# Tuning a minibinder against a Helicobacteraceae phosphoribosyltransferase domain

The target is a phosphoribosyltransferase domain-containing protein from Helicobacteraceae.

Target sequence: MQYYSYEMFKEDMKELILKIDFNPDGIVAISRGGLTMAHFLGIALDLRMVYSINAASFFNKVQQEVRISNIPELYGNQRVLIVDEIIDSGTSITKVKNILQEINSNIDFKTASIFYKPTATFKPDFFLRETKDWVDFFWEVDIVKEIRERNL

Starting binder: NTKSTQIMTRAKIPILQERLGEALERAEEGGSDEIDNEIISLSERLAAQLKALAAALRQARKEAQ

A model of the two together, with the target as the first chain:
Amino acid sequence: MQYYSYEMFKEDMKELILKIDFNPDGIVAISRGGLTMAHFLGIALDLRMVYSINAASFFNKVQQEVRISNIPELYGNQRVLIVDEIIDSGTSITKVKNILQEINSNIDFKTASIFYKPTATFKPDFFLRETKDWVDFFWEVDIVKEIRERNL
Amino acid sequence: NTKSTQIMTRAKIPILQERLGEALERAEEGGSDEIDNEIISLSERLAAQLKALAAALRQARKEAQ
Repeated sequence: MQYYSYEMFKEDMKELILKIDFNPDGIVAISRGGLTMAHFLGIALDLRMVYSINAASFFNKVQQEVRISNIPELYGNQRVLIVDEIIDSGTSITKVKNILQEINSNIDFKTASIFYKPTATFKPDFFLRETKDWVDFFWEVDIVKEIRERNL
Repeated sequence: NTKSTQIMTRAKIPILQERLGEALERAEEGGSDEIDNEIISLSERLAAQLKALAAALRQARKEAQ
């Protein structure tokens, strides 16, 4: 288990910007994990076309299933970056990319994450760190910890 | 297109400038082949972005005519 701080995030977003080589004109965040990343990248790249899509996972008897909802309309985009904070299994990002590509056959989609688990069935086009462990992202744990501490 | 290229180069240039400045400071504190290679790489990457920005601006001016 590792803590992912805001300072690490700032440096990682700079590094990710340097890695991106296809000139995106839009960003799709996989909600919720990708939202913080997409917000900062949208500002840094001066991209106003920042969208989100929901990927909800649940477990049946055999395997994890992922339901996609809130599919955005991508008006006028030609090069779109799909982002999520971590690629764990790869199921969510695989389904999201496939759905978006099927609807938008003429759009170039690429994928980015901060963390990538090498056991995932999908490797993002850009990533910053490999991990085998659980990651506590500051945007998830800092606020929840403060709220729970106040309820002592 | 040229607008997308301008956006990307404008985002990358300050990052590369900051990293090059930090590498130059480390070189002043004690040089090495690793630091020199970093400076070379950052210098070449920055120059490429500056050339791309200049080309994109010239093209945008031409298209506005």

All structures and outcomes here are computed predictions, plausible but unverified by measurement.

## Step 1: A11F

Consider A11F. Relative to the starting design, predicted affinity is sharply lowered. A11, on the binder's first helix, just brushes target I17, A44 and L45, and with phenylalanine there the binder has no reliable placement. The likely explanation is that a ring cannot fit where the methyl group sits.

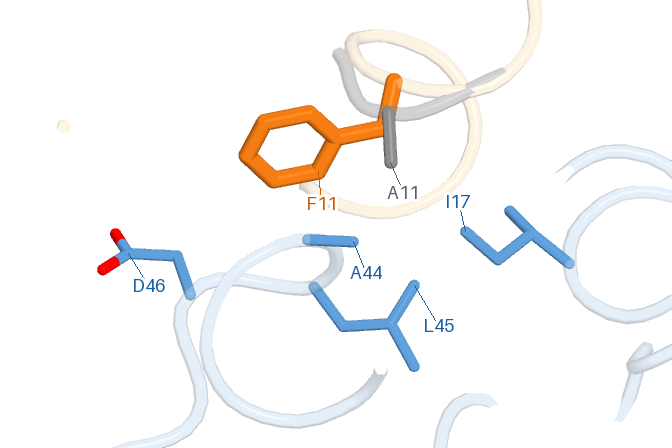
A11F, with the old side chain gray, the new one orange, and target I17, A44, L45 and D46 blue. These views use one predicted model apiece and draw its polar contacts as dashes; some don't hold up in repeat predictions, and the text doesn't count them.

## Step 2: E18D

Predicted binding with E18D holds about level. Binder E18 forms a salt bridge with target K14, whereas the shorter aspartate makes no lasting contact. That bridge seems to contribute little, but with nothing gained, E18 stays.

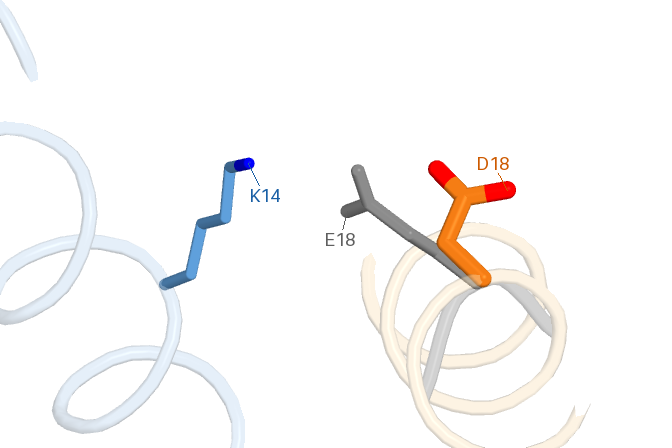
E18D beside target K14.

## Step 3: I15V, R19Y, R45Y

The affinity prediction for I15V, R19Y and R45Y is a decline from the best design so far. The smaller V15 keeps target K14 and L18 but loses I17. Y19 lies against target K14 and L18, giving up arginine's salt bridge to E15, and binder I7 loses its packing with target L45. On the second helix, Y45 gains packing and a backbone hydrogen bond with target L18, apparently too little to compensate.

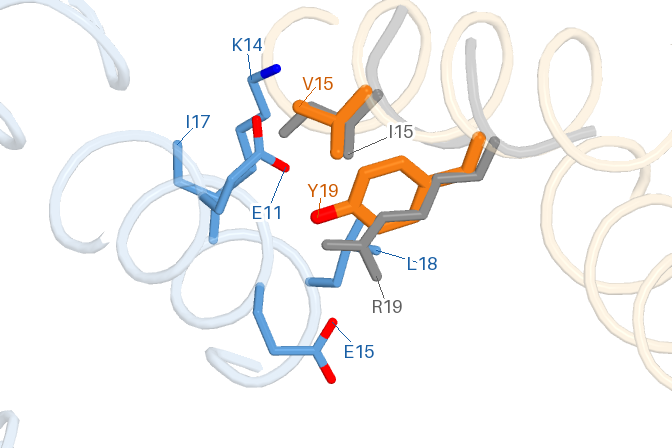
R19Y and I15V near target K14, E15, I17 and L18.

## Step 4: A11G, K12R, E18D

At a glance, A11G, K12R and E18D seem to hurt modelled binding. R12 keeps lysine's contacts and adds hydrogen bonds to target N23 and the I17 backbone, while D18 drops a salt bridge that looked dispensable in step 2. The contacts therefore don't explain the decline. Glycine may loosen the helix, but it is not tested alone.

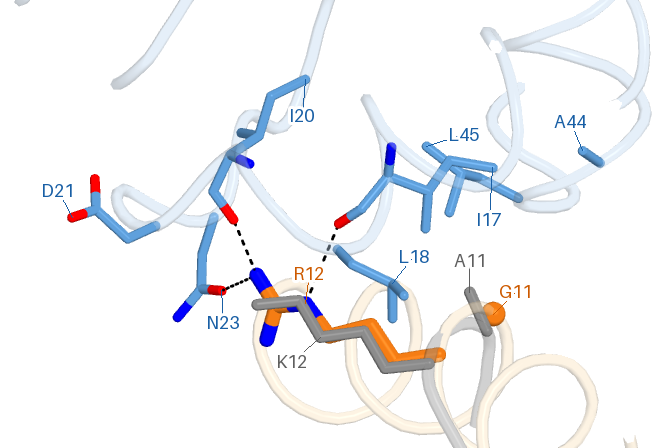
K12R and A11G among target I17, L18, I20, N23, A44 and L45.

## Step 5: N1H, S4E, K12R

With N1H, S4E and K12R in place, the binder is predicted to underperform the best design so far. Beforehand, binder N1 grazes target R79, S4 hydrogen-bonds to it, and K12 bonds to the backbone of target I20. The variant has no dependable pose to inspect. K12R is shared with step 4, which makes it a suspect without proving anything.

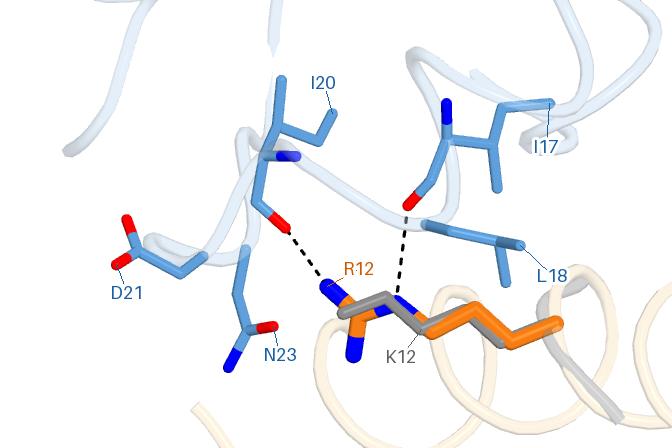
K12R with target I17, L18, I20, D21 and N23.

## Step 6: T5H, A11L, R19D

Take T5H, A11L and R19D together: expected affinity is lowered, and the binding geometry becomes uncertain. Binder T5 only skims target N23, so the other two are easier to rationalize. Leucine may crowd the space around position 11, and aspartate puts a negative charge where R19 pairs with the acidic target residue E15.

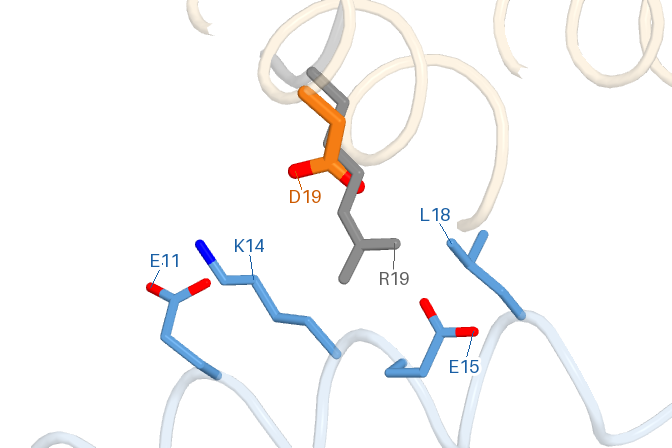
R19D near target E11, K14, E15 and L18.

## Step 7: M8L

Computed binding with M8L is essentially unchanged. Binder M8 rests against target I20, N23 and L45, and leucine keeps I20 and N23. Another sizeable hydrophobic side chain apparently serves even without reaching L45. The substitution is not carried forward.

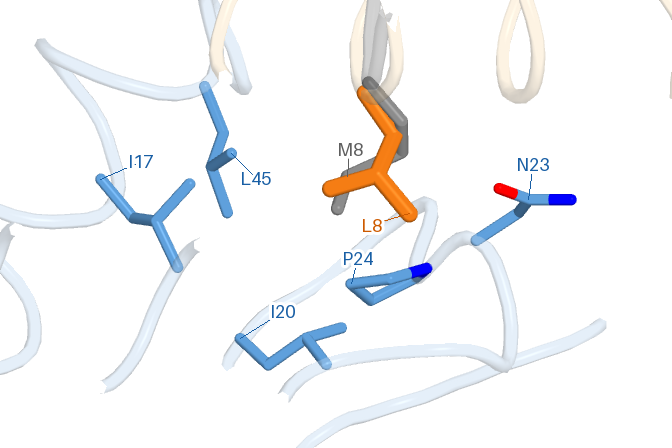
M8L among target I20, N23, P24 and L45.

## Step 8: M8S, R19L, R45Y

For M8S, R19L and R45Y, the predicted affinity falls below that of the best design so far. No clear bound arrangement emerges. Serine is probably too small and polar to replace methionine against target I20 and L45, and leucine cannot form a salt bridge with target E15, though the three effects can't be separated.

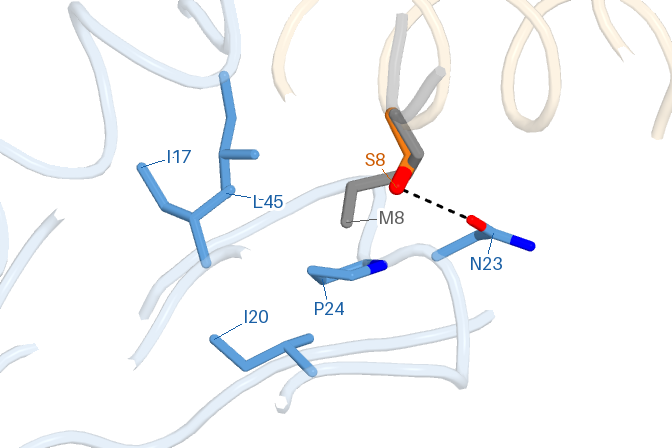
M8S among target I20, N23, P24 and L45.

## Step 9: K12Y, I15Q, E18Y

K12Y, I15Q and E18Y seem to hurt predicted binding badly. The original residues all meet the target helix bearing K14, I17 and L18, and the variant cannot be placed with confidence. Plausibly, glutamine is too polar for that patch, and tyrosine cannot reproduce binder K12's hydrogen bond to the target backbone.

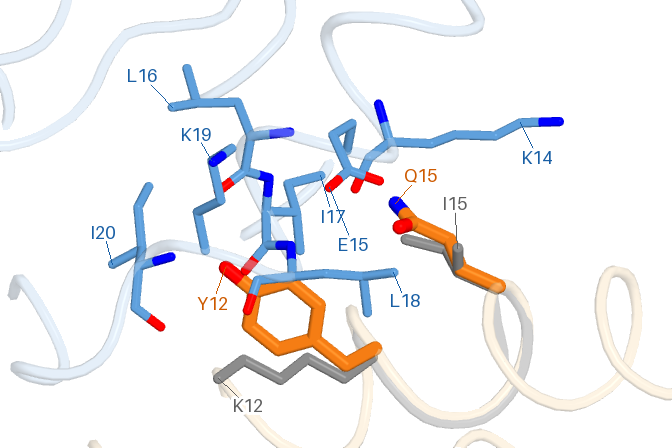
K12Y and I15Q laid onto the earlier design's pose, with target K14, I17, L18 and I20.

## Step 10: R19F, E22K

With R19F and E22K in place, the binder is predicted to outperform the best design so far. F19 trades the salt bridge with target E15 for packing across K14, E15 and L18, whose side-chain carbons offer a ring some nonpolar surface. Binder E22 has no stable partner, but K22 forms a salt bridge with target E11, despite the like charge of K14 nearby. Binder E18 also now leans on target K14, close to the acidic E11. Both substitutions are kept, and this step cannot divide the credit.

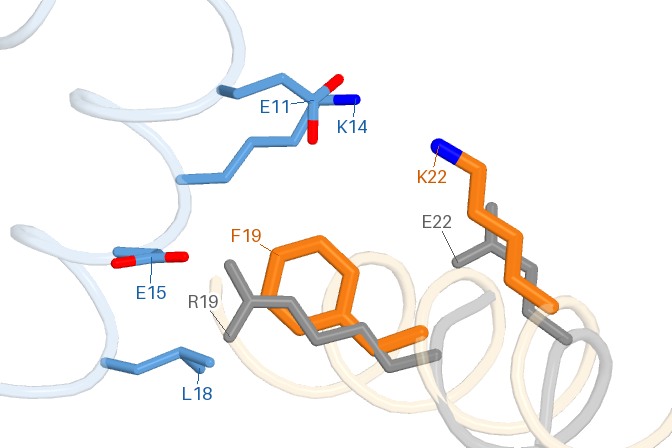
R19F and E22K with target E11, K14, E15 and L18.

## Step 11: I7N, N37D, L50K

Consider I7N, N37D and L50K. Relative to the step 10 design, predicted affinity is raised. Binder I7 by now only grazes target L45, whereas N7 packs against it and hydrogen-bonds to the backbone of L45 and D46. Positions 37 and 50, on the second helix, have no persistent target contact before or after. The new bonds are a plausible cause, though not an isolated one, and all three substitutions carry forward.

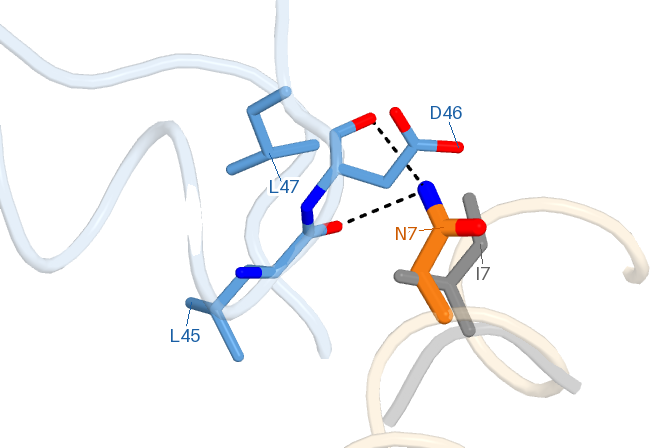
I7N beside target L45, D46 and L47.

## Step 12: T5I

Modelled binding with T5I improves, and the substitution is kept. At this point binder T5 hydrogen-bonds to target N23, which isoleucine hardly touches, so the contacts don't account for the gain. Isoleucine's somewhat greater preference for helices could contribute.

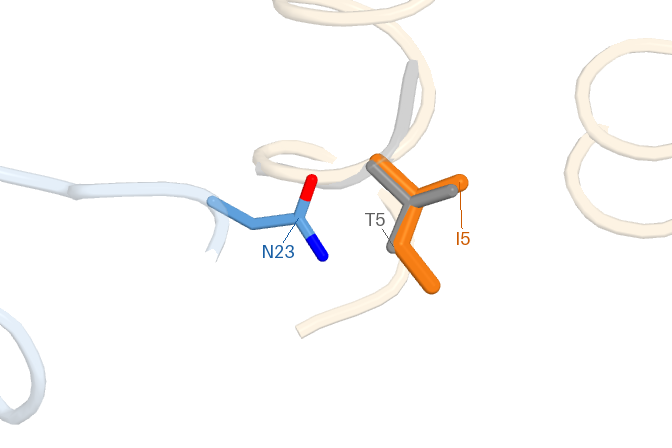
T5I beside target N23.

## Step 13: S4P, P14A, E28R

The affinity prediction for S4P, P14A and E28R is an improvement over the best design so far. Binder S4 touches target N23 and hydrogen-bonds to R79. P4 instead sits against target D25, while binder I5 settles onto N23. Positions 14 and 28 form no regular target contacts either way. Proline is tolerated near the start of a helix but disrupts the middle, so a better-formed first helix may be part of the story. All three are kept.

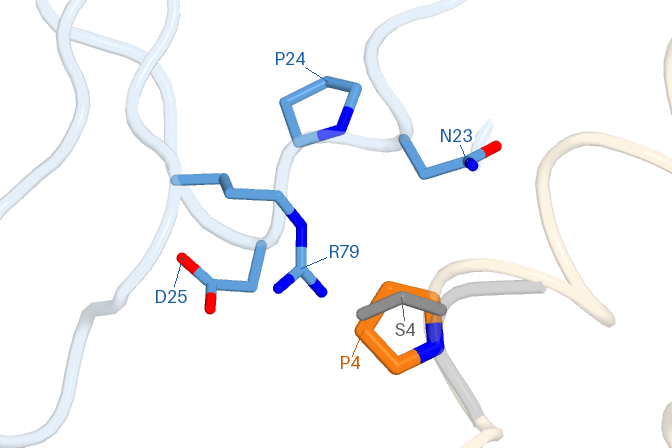
S4P with target N23, P24, D25 and R79.

## Step 14: K12I

On a quick look, K12I seems to damage predicted binding severely. Binder K12 lies along target I17 and L18 and hydrogen-bonds to the I20 backbone, and the isoleucine variant yields no trustworthy pose. Isoleucine is shorter, branched and has no side-chain donor, suggesting that this site needs both reach and a polar tip.

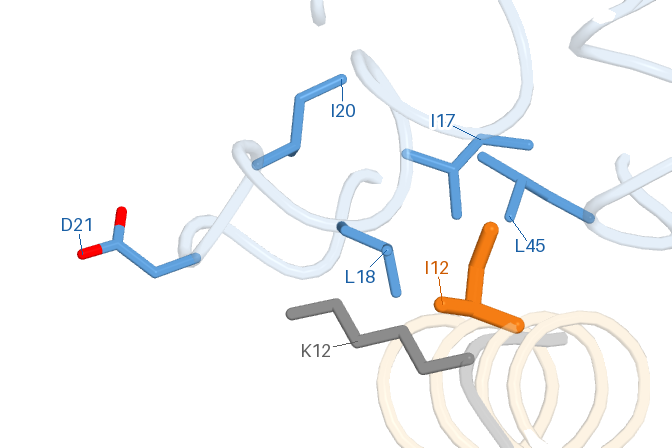
K12I laid onto the earlier design's pose, with target I17, L18 and I20.

## Step 15: I5N, K12I, F19R

With I5N, K12I and F19R in place, the binder is expected to fall far short of the best design so far. N5 hydrogen-bonds to target N23 and R19 regains the salt bridge to E15, but I12 retains only target L18. Binder P4 also loses target D25, and binder N7 loses L45 while gaining packing on D46. Given step 14, K12I is probably enough to explain the drop.

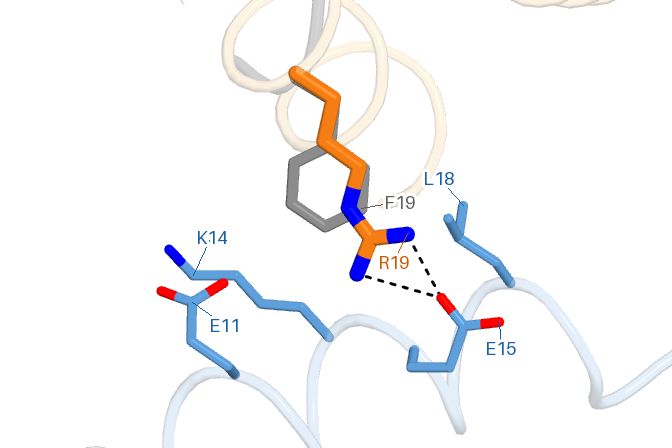
F19R near target E11, K14, E15 and L18.

## Step 16: K12M, I15Y, L16W

Now take K12M, I15Y and L16W: computed affinity is greatly lowered, with no convincing bound position. All three original residues contact target L18. Methionine approaches lysine's length but lacks its donor, and two large aromatics may overcrowd the patch.

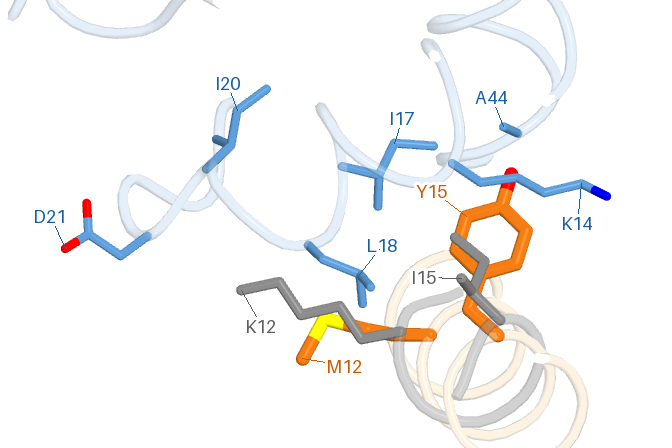
I15Y and K12M laid onto the earlier design's pose, with target K14, I17, L18 and I20.

## Step 17: K22L

Predicted binding with K22L worsens. Leucine loses the salt bridge to target E11 and finds no steady replacement. The charge pair thus appears to be worth any repulsion from target K14, and binder K22 stays.

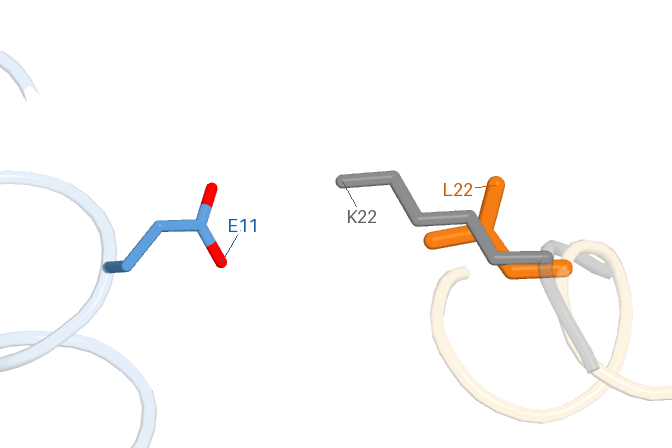
K22L beside target E11.

## The resulting design

The overall best is the step 13 design, carrying S4P, T5I, I7N, P14A, R19F, E22K, E28R, N37D and L50K. It is predicted to bind far better than the start, through a confidently modelled interface.

Final binder: NTKPIQNMTRAKIAILQEFLGKALERAREGGSDEIDDEIISLSERLAAQKKALAAALRQARKEAQ

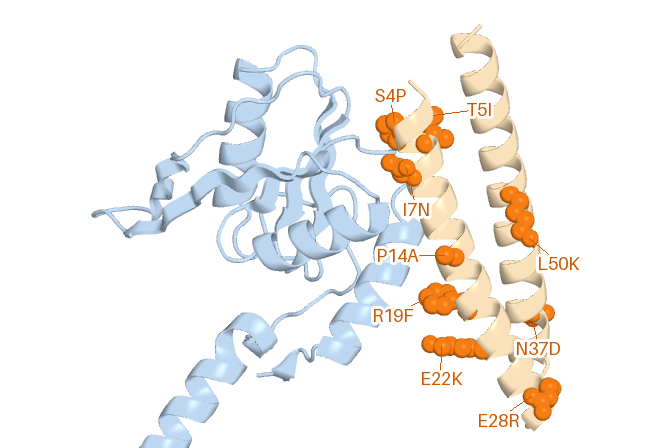
The final complex, with the target pale blue, the binder pale orange and side chains that differ from the start as orange spheres.

## What this target wants

The predictions favor one helix laid across target K14, I17 and L18. At its center they favor lysine at binder position 12, reaching the backbone of target I20, with aliphatic I15 and L16 alongside, alanine at 11, and methionine or leucine at 8.

At one end, the favored design has F19 against the target helix and K22 paired with target E11, while binder E18's salt bridge appears optional. At the other, P4 and I5 meet target D25 and N23, and N7 bonds to the backbone of target L45 and D46. P4, N7 and F19 are supported only as parts of combinations.

The predictions argue against bulk at position 11, replacing K12, or losing the charge at 22. Glycine at 11, serine at 8 and glutamine at 15 also look unfavorable, though each is tried only alongside other substitutions.